# Substitutions in a nanobody directed at profilin-1

An arginine sits in a surface loop of *Caenorhabditis elegans* profilin-1, offering a long side chain that ends in a flat, positively charged group. The strands and helices around it complete the site examined here with a 119-residue nanobody. All structures and binding outcomes below were predicted computationally, and none was measured in an experiment.

Target sequence: MSGWNAYIDTMTAAAPSIKRCAIVGAADGSVWARTEADNVFKASEEELKTFVALFNDVTQVPAKGADIEGVHYVVPRTEESLIFGKKENTGFFAVKTKSAVLIAVYEGPNEVAAQVRKAVESMQTYLNNAGY

Starting nanobody: QVQLQESGGGLVQPGGSLRLSCAASGFTFDDYEMYWVRQAPEKGLEWVSTISSSGSYTYYKDSVKGRFTVSRDNAKNTLYLQMNSLKPEDAAQYYCAADIYESGYPDYRGQGTQVTVSS

Predicted structure:
Amino acid sequence: MSGWNAYIDTMTAAAPSIKRCAIVGAADGSVWARTEADNVFKASEEELKTFVALFNDVTQVPAKGADIEGVHYVVPRTEESLIFGKKENTGFFAVKTKSAVLIAVYEGPNEVAAQVRKAVESMQTYLNNAGY
Amino acid sequence: QVQLQESGGGLVQPGGSLRLSCAASGFTFDDYEMYWVRQAPEKGLEWVSTISSSGSYTYYKDSVKGRFTVSRDNAKNTLYLQMNSLKPEDAAQYYCAADIYESGYPDYRGQGTQVTVSS
């Protein structure tokens, strides 16, 4: 089980405010790794398939928002490989690599959100450089 | 101290126009993305528009595309929202907001300006 679980550990260590996260396939939303046990990432297969498809045209996402784990988030803007959203004191960052989408859900103020974003984007860069 | 002051709201008939302004101070305005959000009675905050720090990129909620135009004058530290073809569903308290921590989320908002669309 795999080297993908190590990437989950790396992201959560880099930004301890991450409550739950997952690495999913960019084509179909299949779960390659996720936080488990008391911090299980609970998105359904159907929800993840819908979510990763947002990366086919990120410019449409701010108008609609995004759903993760049954929670609807406001998406203020996107970048080509980045979708992020907020609801109250919680939020998410999602980044696309060549093969995967990394999703991190966190709780806290915007200073915490900035730390989460940096952790996720660092892993994005690493995976892209490794061919993923 | 970050301060955002909205103005330009008012009462307008359906199909009418309003131009909102937001005066910003307490930060280097042209370094940051700016946002318009709104809140109608008994509803949560709703994102309306985003403009990049330079003004080169703009984003809109689908329901306002083609009717609303966000702009900024970085020399005057002012954000604008031109609202045309107003509809009753656009009635709300409108706030400008700034992303000071560069997280991608707005951190501060002003006290807002009311837009009312009479039927």

Residues were numbered sequentially along each chain, without an antibody numbering scheme. The starting design could not be placed reliably on the target.

## 1. E33Y and S103F

Once E33Y in CDR1 and S103F in CDR3 were in the sequence, predicted affinity was as poor as before. Two aromatic rings in place of polar side chains still gave no dependable binding mode, and the starting design was retained.

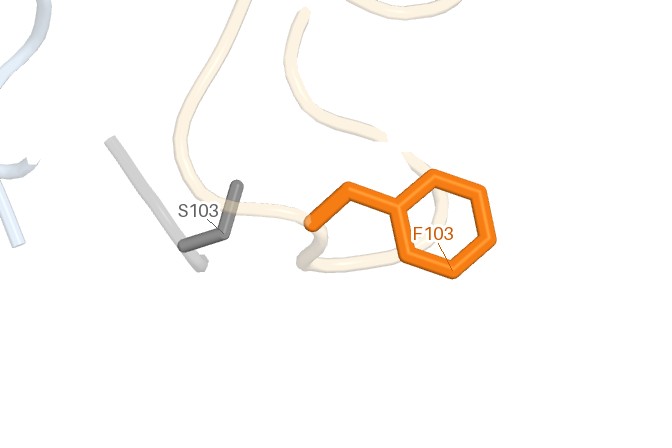
S103F, with the old binder laid onto the new pose, the old side chain gray and the new one orange; target residues, blue in other close-ups, are too distant to be drawn. Here and below, any dashes link polar atoms that lie close in one sampled model; only those that persist from model to model count as bonds in the text.

## 2. E33W, E102D and S103V

The variant combining E33W with E102D and S103V in CDR3 showed greatly improved predicted binding. A defined interface appeared, with binder W33 lying against target R77 and binder D102 forming a salt bridge to the same arginine. Binder V103 nestled among target F84, N110, A113 and A114.

An indole and a carboxylate plausibly complemented the arginine's shape and charge, while valine suited a compact, partly nonpolar patch. No single substitution could be credited from this comparison, and all three were carried forward.

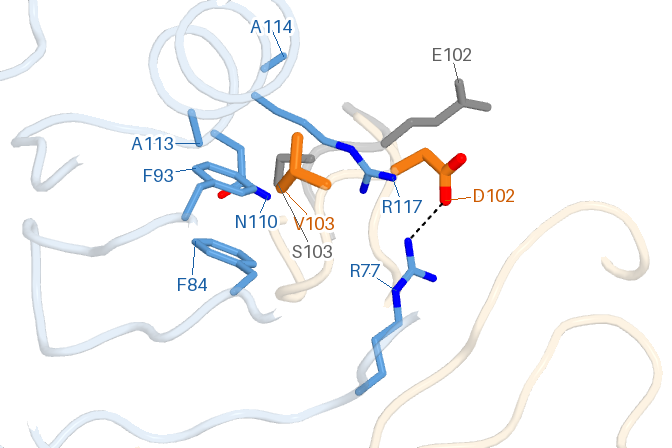
S103V and E102D, with target R77, F84, F93, N110, A113, A114 and R117.

## 3. W33Y and G104M

The modelled interface for W33Y with G104M was far worse than that of the best design so far. Binder W33 had rested on target R77, and G104 in CDR3 had grazed target P76, R77 and F84, but now no reliable pose remained. Methionine may have crowded a close approach, or tyrosine may have replaced the larger indole poorly. Both were discarded.

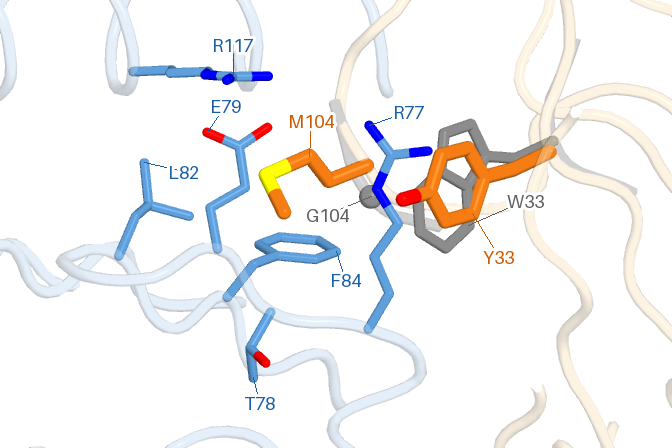
G104M and W33Y, with target R77, T78, E79, L82, F84 and R117.

## 4. V103T

Once V103T was introduced, expected affinity fell sharply. Threonine kept valine's contacts with target N110 and A113 but lost F84 and A114. Binder Y105 also lost its packing against target V74 and F84 and its backbone hydrogen bond to N110. Binder Y35 and T50 gained contacts with target R77, while binder D102 approached the like-charged target E79.

Threonine resembles valine in shape but exchanges a methyl for a hydroxyl, suggesting that this patch preferred a nonpolar occupant. Valine was kept.

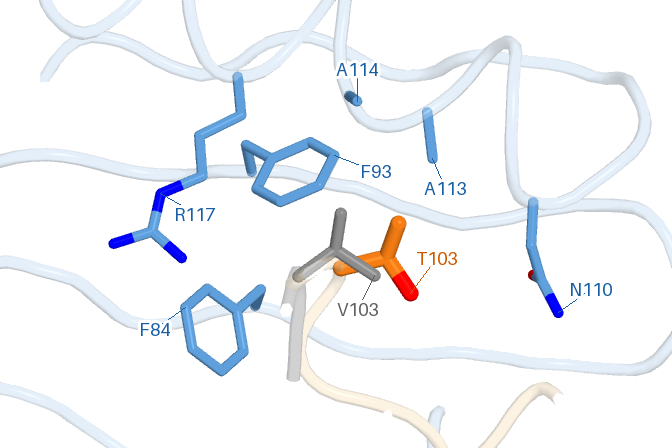
V103T, with target F84, F93, N110, A113, A114 and R117.

## 5. Y57R and Y105W

The variant with Y57R in CDR2 and Y105W in CDR3 showed improved predicted binding. Binder R57 brushed target T78, whereas the tyrosine had made no persistent contact. W105 preserved its predecessor's packing against target V74, P76 and K86 and the backbone hydrogen bond to N110, although both it and binder V103 lost target F84.

Binder Y35 gained a hydrogen bond to target R77, binder T50 packed against that arginine, and binder D102 neared target E79. These shifts had also accompanied V103T, so they hardly explained the gain alone. The broader indole may have covered its patch better, but its contribution was not isolated. Both substitutions were carried forward.

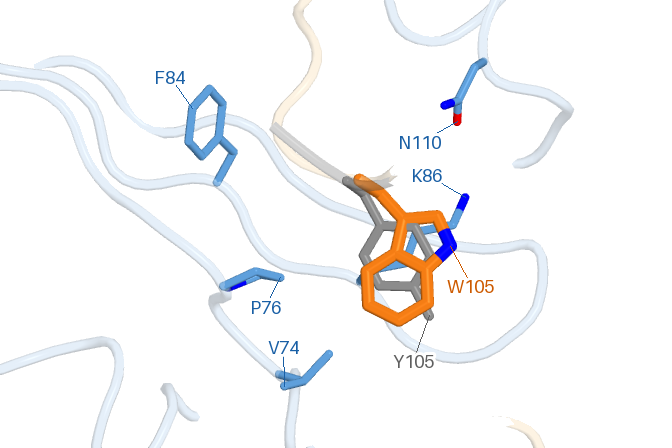
Y105W, with target V74, P76, F84, K86 and N110.

## 6. D99E

The computed interface for D99E in CDR3 was about equal to that of the best design so far. The longer acid maintained aspartate's salt bridge to target R77. Binder D62 gained contact with target K64, and binder D102 moved clear of target E79, but binder Y35 and D102 lost their polar bonds to R77. These changes may have cancelled out, and the candidate was set aside.

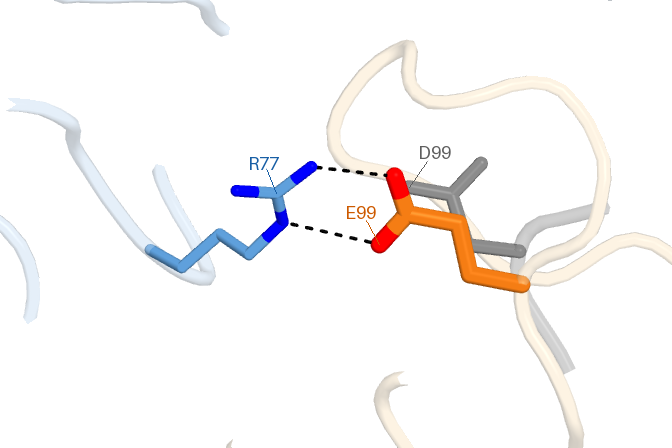
D99E, with target R77.

## 7. V103F and D107L

Once V103F and D107L were in CDR3, predicted affinity was far lower. Valine had fitted against target F93, N110, A113 and A114, and aspartate had hydrogen-bonded to N110. The candidate had no dependable pose, perhaps because phenylalanine was too bulky or because leucine's side chain could not form that bond. Neither was kept.

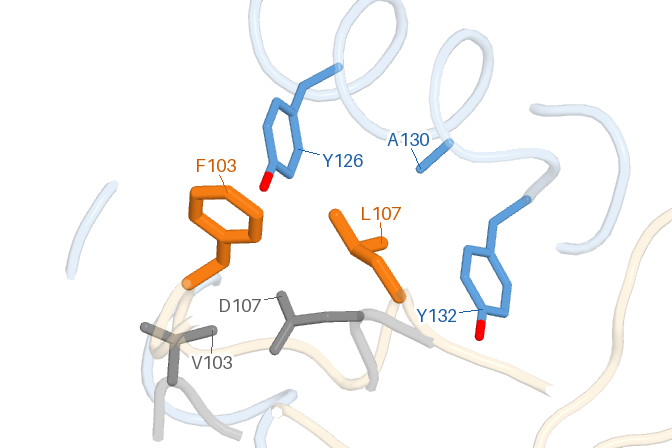
V103F and D107L, with the old binder laid onto the new pose, beside target Y126, A130 and Y132.

## 8. S52D and D99E

The variant pairing S52D in CDR2 with D99E showed essentially unchanged predicted binding. Neither serine nor aspartate at binder position 52 engaged the target steadily, and E99 again bridged to target R77. Binder P106 gained a backbone hydrogen bond to target N110, while binder Y35 and D62 lost their respective interactions with target R77 and A63. The pair was not adopted.

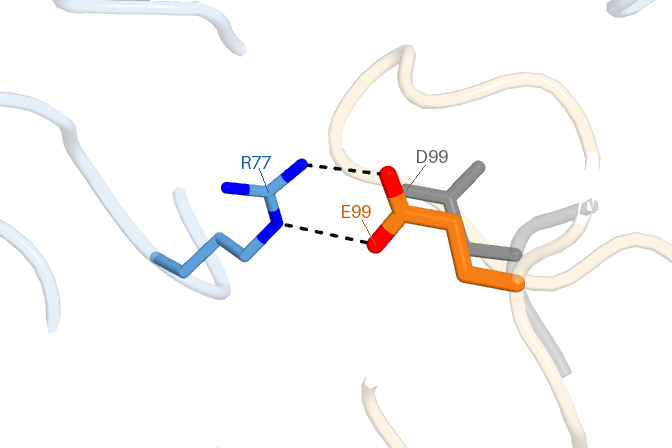
D99E in the candidate also carrying S52D, with target R77.

## 9. I100E

The modelled interface for I100E in CDR3 roughly matched that of the best design so far. Neither side chain made lasting contact with the target, which probably explained why a charge was tolerated. Around target N110, binder P106 gained a backbone hydrogen bond and binder D107 lost its packing, while binder D62 lost packing with target A63. The candidate was set aside.

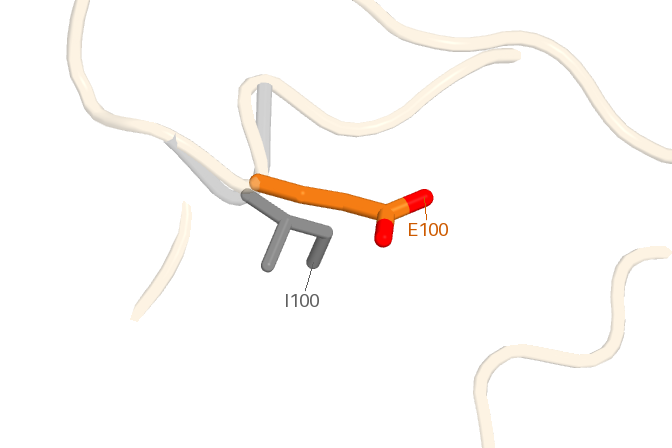
I100E, with no target residue near enough to be drawn.

## 10. D99E and I100E

Once D99E and I100E were present together, predicted affinity was higher, although neither had helped alone. E99 retained the salt bridge to target R77, and position 100 still had no steady partner. Binder D62 gained contact with target K64, but binder Y35 lost its hydrogen bond to R77 and binder D102 lost a salt bridge to target R117.

These contacts did not explain the improvement, which may have reflected the loop's conformation or overall charge. Both substitutions were carried forward.

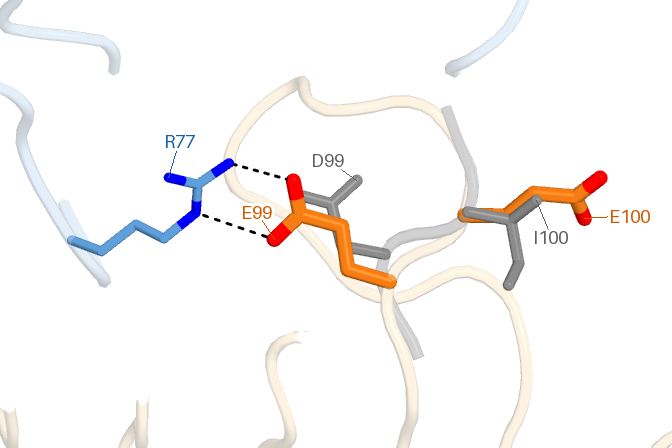
D99E and I100E, with target R77.

## 11. T50F

The T50F variant, altered in CDR2, showed greatly reduced predicted binding. Threonine had hydrogen-bonded to the backbone of target P76 and packed against R77, whereas the candidate could no longer be placed reliably. Phenylalanine removed the hydroxyl and probably added more bulk than the space allowed, so threonine stayed.

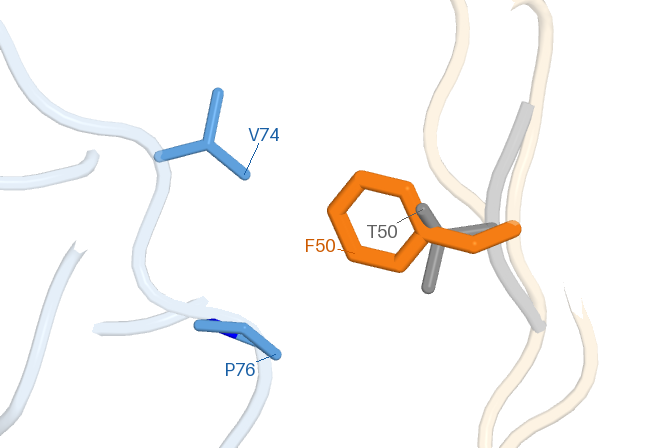
T50F, with the old binder laid onto the new pose, beside target V74 and P76.

## 12. D102Y, G104V and W105V

The computed interface for D102Y, G104V and W105V was far worse than that of the best design so far. Binder D102 had bonded to target R77 and R117, G104 had skimmed the surface, and W105 had covered target V74, P76 and K86. No defined pose survived their replacement. Lost charge, crowding at the glycine or reduced aromatic surface could each have contributed, and all three substitutions were rejected.

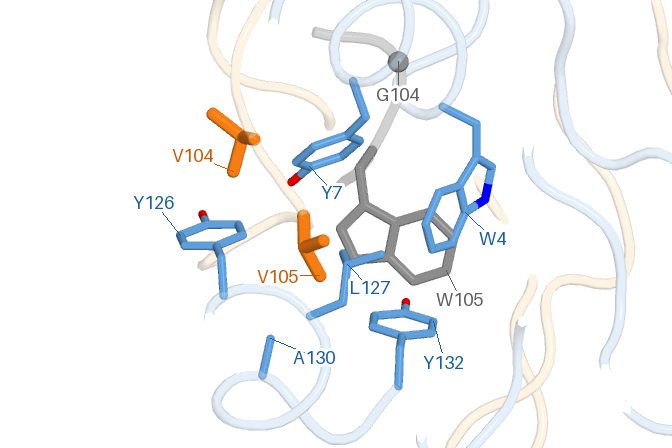
W105V and G104V, with the old binder laid onto the new pose, beside target W4, Y7, Y126, L127, A130 and Y132.

## 13. A98T and Y101H

Once A98T and Y101H were in CDR3, expected affinity was slightly lower. Binder position 98 had no stable target contact either way, and histidine lay against target N110 and E111 as tyrosine had. Binder Y35 and D102 regained their bonds to target R77 and R117, respectively, so the contacts left the small decline unexplained. Neither substitution was kept.

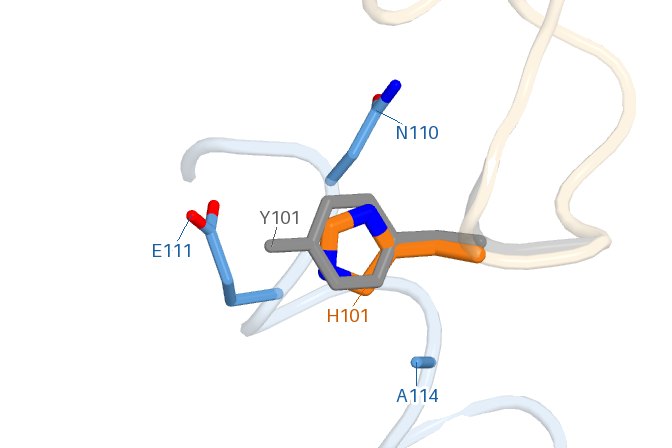
Y101H, with target N110, E111 and A114.

## 14. S52D and Y101H

The variant with S52D and Y101H showed little change in predicted binding. Binder position 52 still lacked a steady partner, and H101 preserved the packing against target N110 and E111. The smaller ring appeared tolerated, hinting that A98T had contributed to the previous decline. The candidate was not adopted.

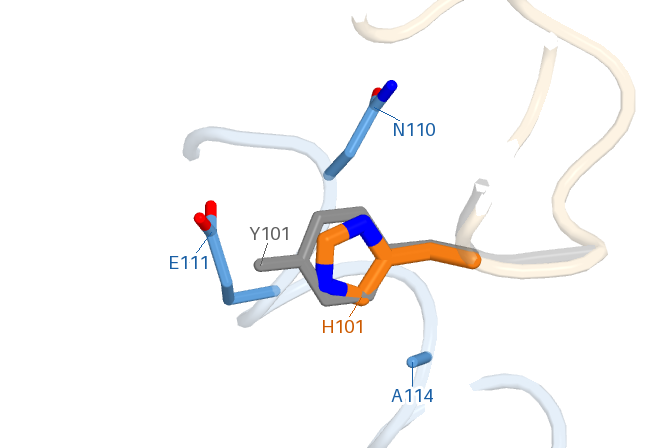
Y101H in the candidate also carrying S52D, with target N110, E111 and A114.

## The resulting design and the target's preferences

Candidate 10 was the best overall, with a confidently modelled interface and far better predicted binding than the start. It carried E33W, Y57R, D99E, I100E, E102D, S103V and Y105W.

Final sequence: QVQLQESGGGLVQPGGSLRLSCAASGFTFDDYWMYWVRQAPEKGLEWVSTISSSGSRTYYKDSVKGRFTVSRDNAKNTLYLQMNSLKPEDAAQYYCAAEEYDVGWPDYRGQGTQVTVSS

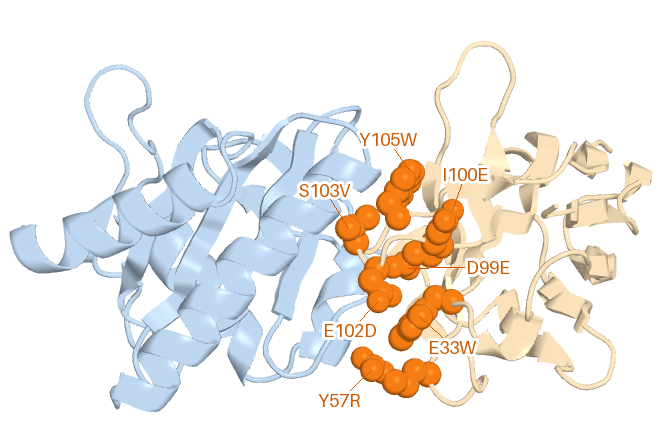
The final complex, with the target pale blue, the binder pale orange and side chains differing from the start as orange spheres.

The predictions favored surrounding target R77 with acids at binder positions 99 and 102, tryptophan at 33 and a small hydrogen-bonding residue at 50. They also favored a compact nonpolar side chain at 103, against target F93, A113 and A114, and a large aromatic at 105, over target V74, P76 and K86. Binder Y101 and D107 engaged target N110, while the unvaried Y35, W47, Y59 and D62 extended the interface across target P76 and the helix around P62. Glutamates at 99 and 100 helped only as a pair.

The clearest changes to avoid were polar threonine at 103 and bulky phenylalanine at 50. Enlarging binder V103 or G104, shrinking W33 or W105, and removing the acids at 102 or 107 were also disfavored in the predictions, but only in combinations that left their individual costs uncertain.